# Reading a Nanobody Interface on an Anti-Sigma Factor Antagonist

The surface this nanobody covers is made of helices and neighbouring loops, where leucines, isoleucines and threonines lie alongside aromatic and charged side chains. It belongs to an anti-sigma factor antagonist from Nonomuraea, and the sequence used here may be one domain of the protein.

Target: MAMLETVPAGRAGPSAPTIVHLSGEIDILTSKALRIQLLDALRSCTNTLIIDLSQVSFCDASGLTILIGIQNRARAMGIVLALTEPRPYMSRLLHITGLNRSFAMAT

Starting nanobody: QVQLVESGGGLVQPGGSLRLSCAASRSLSGVIVAGWYRQAPGKERESVASHFGEDLTRYADSVKGRFTISRDNAKNTVYLQMNSLKPEDTAVYYCTTLYSRDFDLSWGQGTQVTVSS

Predicted complex (target, then binder):
Amino acid sequence: MAMLETVPAGRAGPSAPTIVHLSGEIDILTSKALRIQLLDALRSCTNTLIIDLSQVSFCDASGLTILIGIQNRARAMGIVLALTEPRPYMSRLLHITGLNRSFAMAT
Amino acid sequence: QVQLVESGGGLVQPGGSLRLSCAASRSLSGVIVAGWYRQAPGKERESVASHFGEDLTRYADSVKGRFTISRDNAKNTVYLQMNSLKPEDTAVYYCTTLYSRDFDLSWGQGTQVTVSS
């Protein structure tokens, strides 16, 4: 069963990034809820939204639409979206699709 | 917008095989993912197989080893080879594509697969 978990990171001030931690599989069953939660994170974000992929095991076609859609919304809002800590499967997926050049990567 | 037309569905006995085809109205070069989903009556639509970029594939556990996704860029067609079919595979099968400039999946209208003795 794929699960999405978003936990706001602590905020130090207005310029601190908002961090969302995802887990499990990002698929059609979880995509609608994930989209809503990420849009909510963008609305409370000031400068930067970081998506932590360290616990994401798999992503299907619908999952990619979420990442692309959130990036486009963030860009329209003047917010930098960055991904961090993709596991090997996600790293290879981003590379082979060319999306590794479309997303900022946080260290 | 891309138009996707699935074909190749039908009635087949358990243990049989079918190959689904999905004809795209637009070049598949530039597709970042092509996929097959299915929906059985009374159930939510589920991912069956995904083909990312050039050669990374993912299959649902329930079909792994039995189904194979492939594509033929020259024919702008995505395929799903389904072997060792089971009654549980009965569903409407939908083809999807995502291009890098799109925000959501494009969907075909579906093709019915019925596995019954």

Every structure and outcome here is a computational prediction, and none comes from an experiment. Residues are numbered sequentially along each chain, without an antibody numbering scheme.

The nanobody meets the target with its framework and its three variable loops, CDR1, CDR2 and CDR3. All mutations are in the nanobody. Each mutant is built from, and compared with, the best design so far, called the reference.

## L56F

Problem: Leu56 in CDR2 rests against target Tyr89, Arg92, Leu93 and Ile96. What happens with phenylalanine here?

Solution: The modelled interface deteriorates. Phe56 loses target Leu93, the salt bridge from nanobody Asp55 to target Arg92 breaks, and nanobody Ser47 leaves target Asp60. The larger ring probably nudges its neighbours out of place.

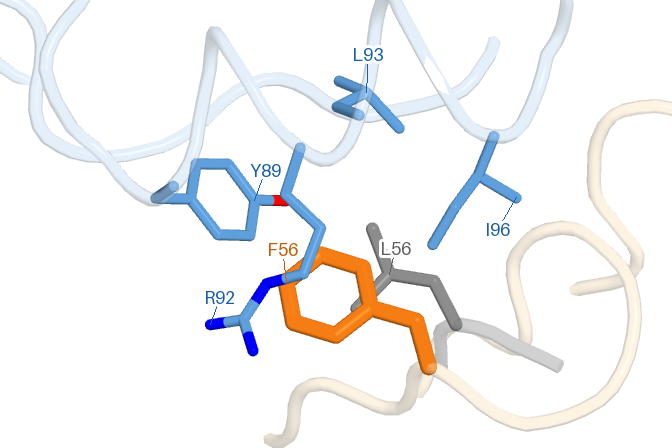
L56F, with the old side chain in gray, the new one in orange, and target Tyr89, Arg92, Leu93 and Ile96 in blue. Only one of the repeated predictions is pictured each time, with dashes for its possible hydrogen bonds; the text counts only contacts that most of the models share.

## E54D/F103S/D104T

Problem: Glu54 in CDR2 grazes target Ile96. In CDR3, Phe103 lies against target Asn72 and Asp104 brushes target Thr65. How do a shorter acid, a serine and a threonine fare?

Solution: The modelled interface improves, and this mutant becomes the reference. Asp54 and Thr104 keep the same faint contacts, Ser103 skims target Thr65, Ile68, Gly69 and Asn72, and nanobody Ser47 leaves target Asp60. These contacts do not explain the gain, and no single mutation can take the credit.

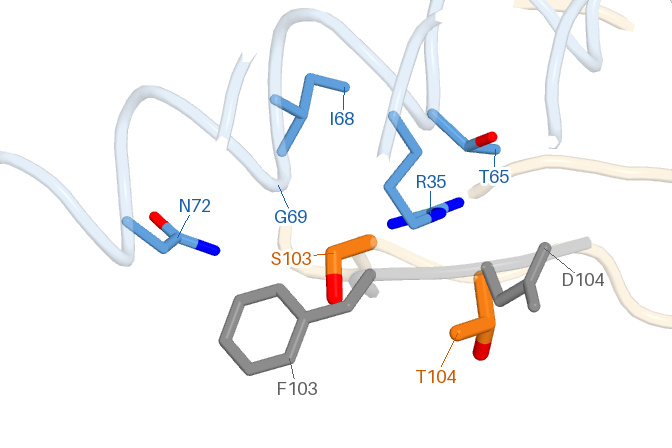
F103S and D104T, with target residues including Thr65, Ile68 and Asn72.

## I32L/F52S/L56F

Problem: Ile32 in CDR1 touches target Thr97 and Leu99. In CDR2, Phe52 sits among target Asp60, Leu64, Leu93 and Thr97, while Leu56 lies along the target helix bearing Leu93. What if all three change?

Solution: The combination is predicted to be very damaging. Leu32 and Phe56 keep their partners, but Ser52 only grazes the target, and nanobody Val33 loses target Leu64. Removing the ring at 52 may leave a cavity, though that change is not isolated here.

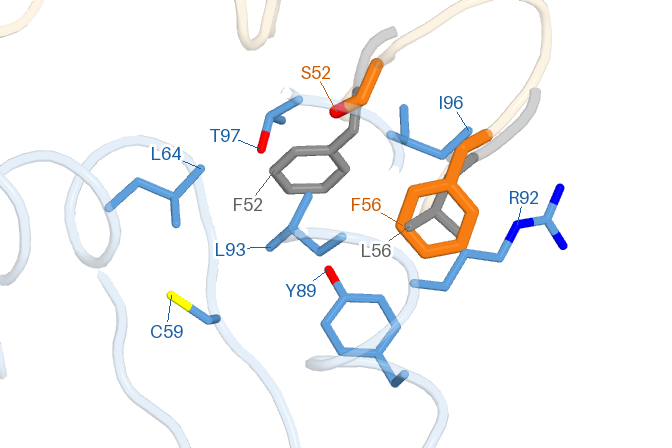
L56F and F52S, with target residues including Leu64, Tyr89, Leu93 and Ile96.

## G53L/T104V/L105Q

Problem: Gly53 in CDR2 brushes target Ile96. In CDR3, Thr104 brushes target Thr65, and Leu105 covers target Ala61, Ser62 and Thr65. What comes of making the first two more hydrophobic and the third polar?

Solution: Predicted binding diminishes sharply. Leu53 reaches target Ile96 and Thr97, Val104 stays peripheral, and nanobody Gln105 and Tyr37 gain hydrogen bonds to target Ser62. However, nanobody Phe52 loses target Thr97, and nanobody Leu56 loses target Arg92. The additions may not repay disturbed CDR2 packing or the cost of burying an amide.

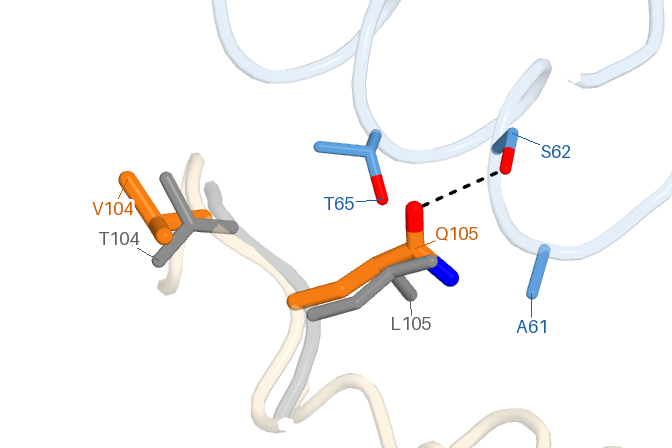
L105Q and T104V beside target Ala61, Ser62 and Thr65.

## R58E

Problem: Arg58 in CDR2 leans on the target's Phe58. What does reversing its charge do?

Solution: It is predicted to be severely damaging, and the nanobody can no longer be placed reliably. Arginine's flat, positive tip suits an aromatic face, an interaction that a shorter, negative glutamate probably cannot replace.

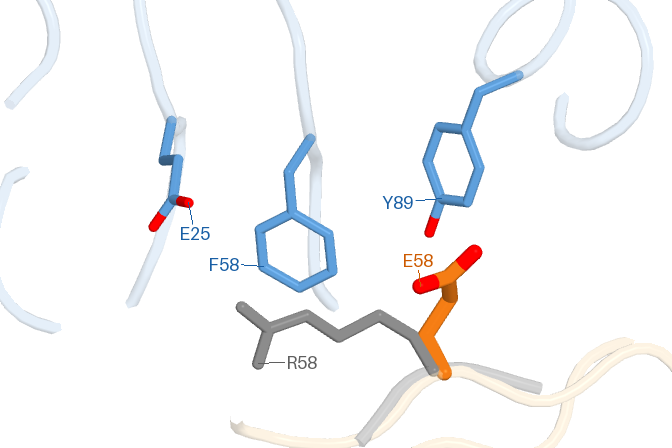
R58E overlaid on the reference pose, with target Glu25, Phe58 and Tyr89.

## R101G

Problem: Arg101 in CDR3 has no consistent contact with the target. Does removing its side chain matter?

Solution: The mutation is predicted to boost binding, and it joins the reference. Gly101 has no lasting partner either, so contacts offer no explanation. Glycine may let the loop turn more comfortably, or losing the positive charge may help.

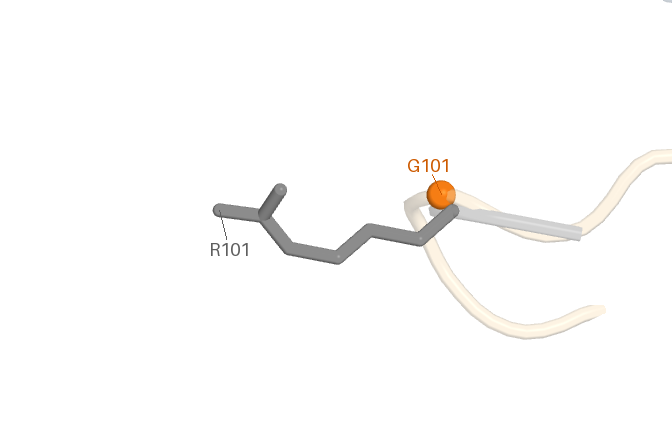
R101G, with no target residue near enough to be drawn.

## V33L

Problem: Val33 in CDR1 nestles against target Ala61 and Leu64. How does the slightly longer leucine compare?

Solution: The modelled interface deteriorates badly. Leu33 touches the same residues, so the cause is not evident from its partners. The space may be too tight for an extra carbon, or valine's branching near the backbone may support the local fold.

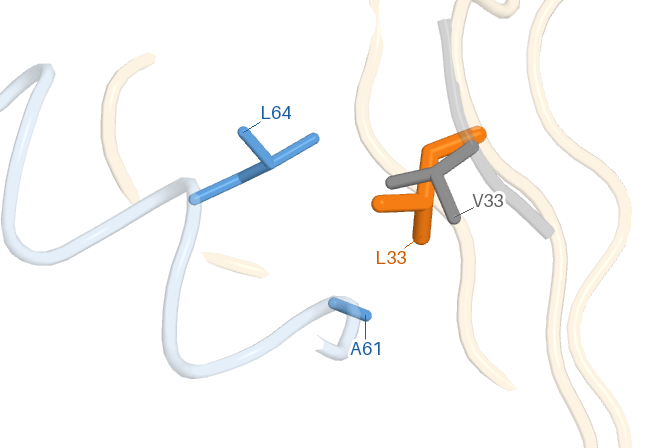
V33L next to target Ala61 and Leu64.

## F52N

Problem: Phe52 spans target Asp60, Leu64, Leu93 and Thr97. What follows when a small amide replaces the ring?

Solution: Predicted binding diminishes steeply. Asn52 settles against target Ile96 instead, nanobody Val33 loses target Leu64, and nanobody Tyr37 loses its hydrogen bond to the backbone of target Ser62. A short polar group seems unable to fill this largely hydrophobic site.

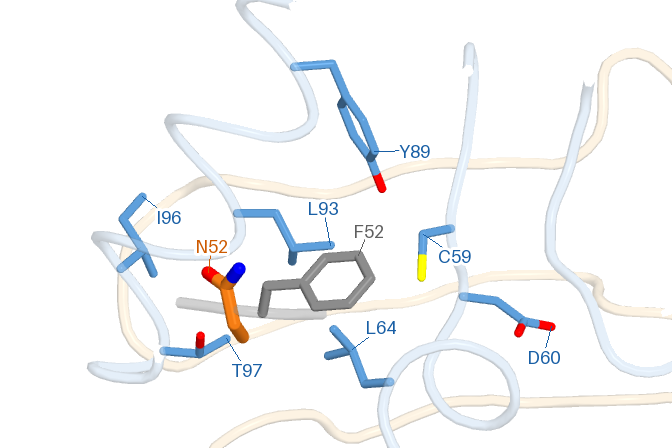
F52N, with target residues including Asp60, Leu64, Leu93 and Ile96.

## L56P

Problem: Leu56 lies across target Tyr89, Arg92, Leu93 and Ile96. What is the effect of proline, which is also nonpolar?

Solution: Proline is predicted to be highly damaging, although it keeps all those partners. Its ring restricts the backbone and removes an amide hydrogen, so strain in CDR2 is a plausible cause.

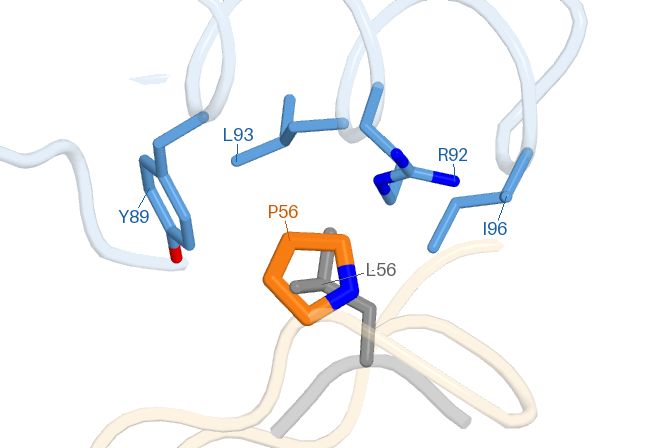
L56P against target Tyr89, Arg92, Leu93 and Ile96.

## S103D

Problem: Ser103 in CDR3 lightly touches target Thr65, Ile68 and Asn72. What does a carboxylate do here?

Solution: It is predicted to be tolerated, with no clear change, so the reference keeps serine. Asp103 presses against target Ile68 and hydrogen bonds to target Asn72. The cost of stripping water from the charge may cancel the benefit.

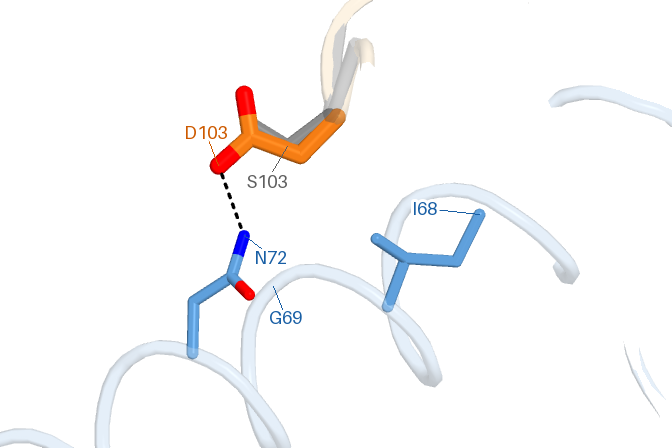
S103D near target Ile68, Gly69 and Asn72.

## F52L

Problem: Phe52 contacts target Asp60, Leu64, Leu93 and Thr97. How does leucine, hydrophobic but not aromatic, perform?

Solution: The modelled interface deteriorates greatly. Leu52 retains only target Leu93, nanobody Val33 loses target Leu64, and nanobody Leu56 loses target Tyr89 and Leu93. Hydrophobicity alone appears insufficient, and the ring's shape may help seat the surrounding residues.

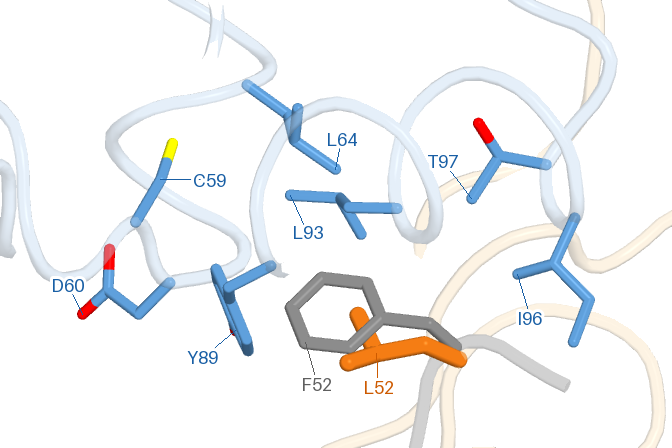
F52L, with target residues including Leu64, Tyr89, Leu93 and Thr97.

## F52H/G53D/S103A

Problem: Phe52 bridges target Leu64 and Leu93, Gly53 skims target Ile96, and Ser103 skims target Thr65, Ile68 and Asn72. What do histidine, aspartate and alanine bring?

Solution: Together they are predicted to diminish binding severely, and no dependable binding arrangement emerges. A polar ring and an acid beside hydrophobic target residues are plausible causes, but their effects cannot be separated.

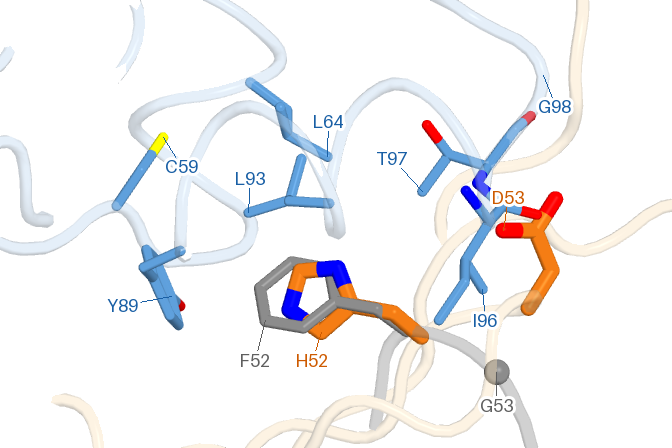
F52H and G53D overlaid on the reference pose, with target residues including Leu64, Leu93 and Ile96.

## F52I

Problem: Phe52 reaches from target Asp60 and Leu64 across to Leu93 and Thr97. What about isoleucine, which branches closer to the backbone than leucine?

Solution: This swap is predicted to be strongly damaging. Ile52 meets target Leu93 and Ile96, while nanobody Val33 loses target Leu64 and nanobody Leu56 loses target Tyr89 and Arg92. Like leucine, it seems too short to span the site.

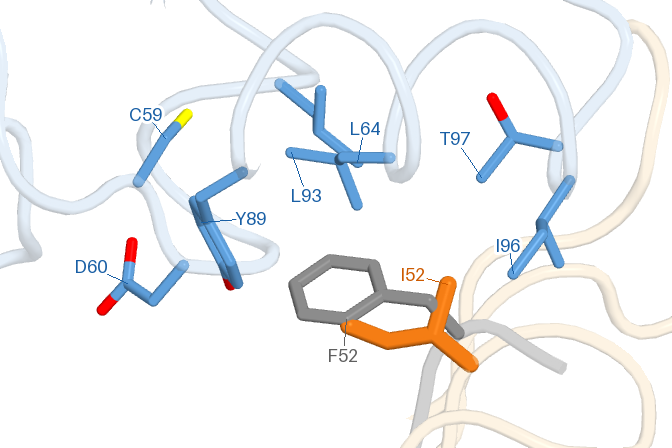
F52I, with target residues including Leu64, Leu93, Ile96 and Thr97.

## L98E

Problem: Leu98 in CDR3 sits against target Thr65. How does glutamate fare beside this hydroxyl-bearing partner?

Solution: Predicted binding diminishes drastically, leaving the nanobody's placement uncertain. Threonine also carries a methyl group, and target Ala61, Leu64 and Ile68 are nearby, so the charge probably lands in mostly nonpolar surroundings.

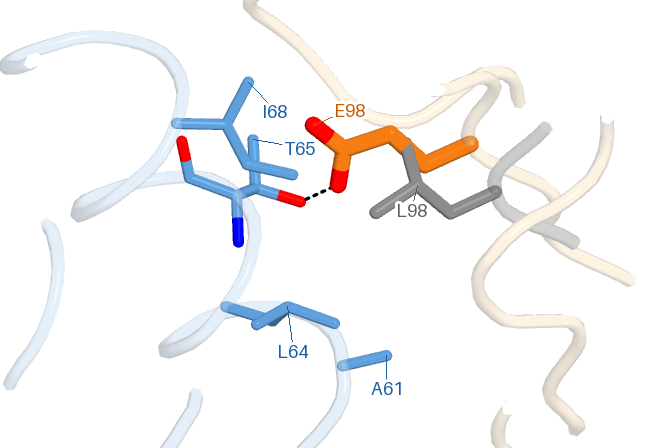
L98E with target Ala61, Leu64, Thr65 and Ile68.

## L56F/G101R/T104E

Problem: Leu56 touches target Tyr89, Arg92, Leu93 and Ile96, Gly101 has no regular partner, and Thr104 grazes target Thr65. What results from adding a ring and two charges?

Solution: The modelled interface deteriorates, although contacts at all three positions are essentially unchanged. This agrees with the earlier single mutants, which favor leucine at 56 and glycine at 101. The contribution of Glu104 remains unknown.

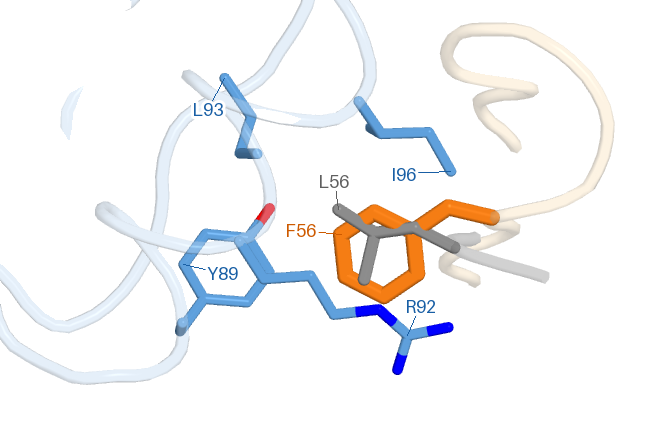
L56F alongside target Tyr89, Arg92, Leu93 and Ile96.

## F52W/S103F/T104Q

Problem: Phe52 fits among target Asp60, Leu64, Leu93 and Thr97, while Ser103 and Thr104 in CDR3 skim the target helix around Thr65. What if all three grow?

Solution: The enlargement is predicted to be very damaging. Trp52 keeps the old partners and adds target Ala61, Phe103 meets target Ile68, and Gln104 stays peripheral. Meanwhile, nanobody Ile32, Val33 and Leu56 lose target Leu99, Leu64 and Tyr89, respectively. Tryptophan may wedge the surfaces apart, though the other mutations could contribute.

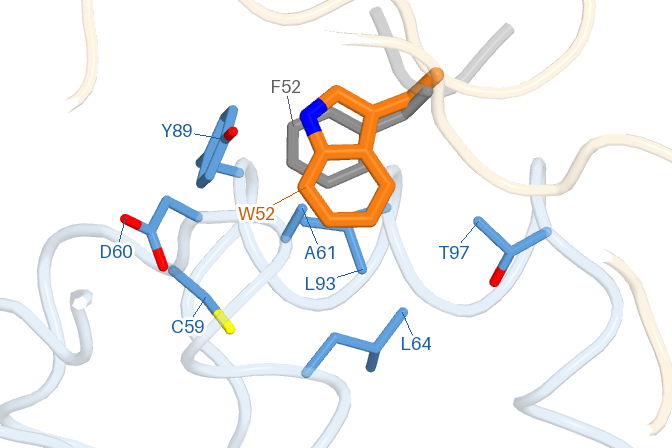
F52W, with target residues including Asp60, Ala61, Leu64 and Leu93.

## D55Y

Problem: Asp55 in CDR2 forms a salt bridge with target Arg92. What happens when tyrosine takes its place?

Solution: The exchange is predicted to diminish binding. Tyr55 lies against target Ile96, but that packing apparently does not make up for the lost charge pair.

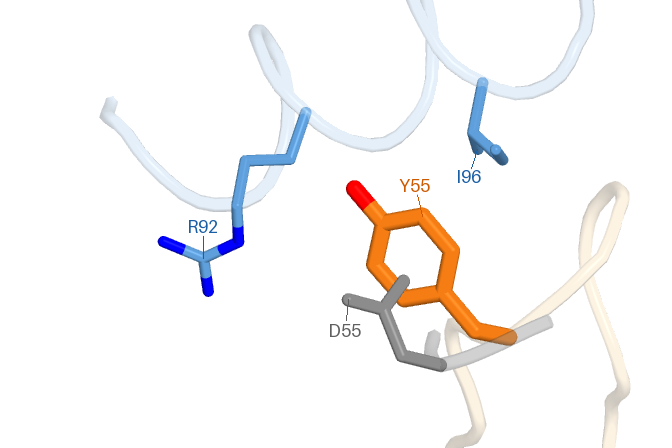
D55Y with target Arg92 and Ile96.

## V33I/L56V/R58I

Problem: Val33 touches target Ala61 and Leu64, Leu56 covers the target helix around Leu93, and Arg58 now contacts both Phe58 and Tyr89 of the target. How do three beta-branched replacements fare?

Solution: The modelled interface deteriorates sharply, with no trustworthy placement from which to read contacts. Each position has already been sensitive to another substitution on its own, so any or all could be responsible.

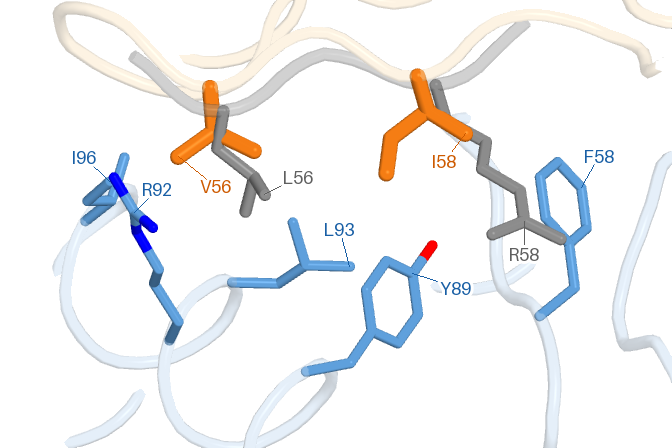
L56V and R58I with target Phe58, Tyr89, Arg92, Leu93 and Ile96.

## S50A/F52D/D55Y

Problem: In CDR2, Ser50 brushes target Asp60 and Ala61, Phe52 lies between target Asp60, Leu64, Leu93 and Thr97, and Asp55 pairs with target Arg92. What follows from alanine, aspartate and tyrosine at these positions?

Solution: The set is predicted to be severely damaging, and the complex has no convincing geometry. Asp52 would put a charge among leucines and near target Asp60, while Tyr55 cannot form the salt bridge. Both may contribute.

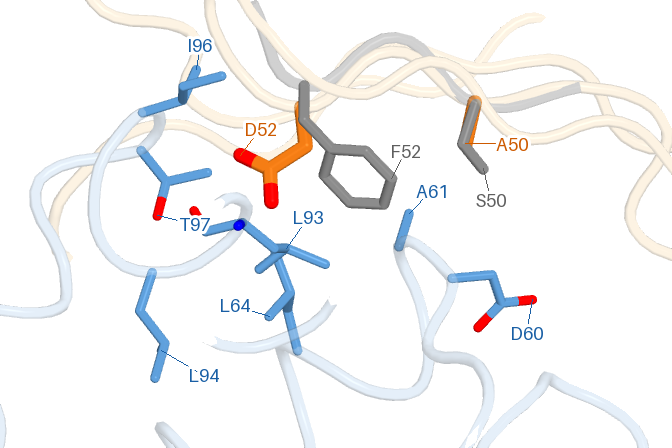
F52D and S50A overlaid on the reference pose, with target residues including Asp60, Ala61, Leu64 and Leu93.

## The resulting design: E54D/R101G/F103S/D104T

The best design combines E54D/F103S/D104T with R101G. Its modelled interface is greatly improved over the start and is predicted with moderate confidence.

Final nanobody: QVQLVESGGGLVQPGGSLRLSCAASRSLSGVIVAGWYRQAPGKERESVASHFGDDLTRYADSVKGRFTISRDNAKNTVYLQMNSLKPEDTAVYYCTTLYSGDSTLSWGQGTQVTVSS

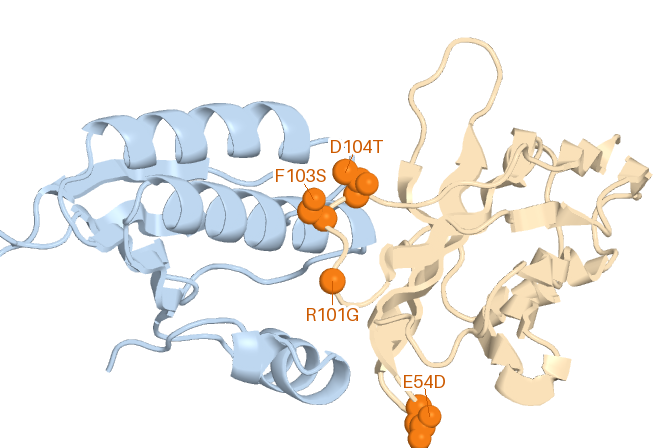
The whole final complex, with the target in pale blue, the nanobody in pale orange, and side chains that differ from the start as orange spheres.

## What this target wants from a binder

The predictions favor a closely fitted hydrophobic centre. Nanobody Phe52 spans target Asp60, Leu64, Leu93 and Thr97, and every mutant replacing it, alone or in combination, fares far worse. Around it, the preferred side chains are a compact valine at 33, facing target Ala61 and Leu64, and leucines at 56 and 98, facing the target helices around Leu93 and Thr65.

Charges are favored where they have suitable partners: nanobody Asp55 with target Arg92, and nanobody Arg58 with target Phe58 and Tyr89.

Nanobody Ile32 and Leu105 add nonpolar packing, though neither is mutated alone. The framework, which is never mutated, covers target Ile28 and Leu29, and its Tyr37 hydrogen bonds to target Asp60 and the backbone of target Ser62.

The predicted gains come from the margins, with glycine at nanobody position 101 and the combination of Asp54, Ser103 and Thr104. The predictions favor exploring those edges while avoiding resized central side chains, acids at 58 or 98, proline at 56, and new contacts that come at the expense of existing packing or the salt bridge.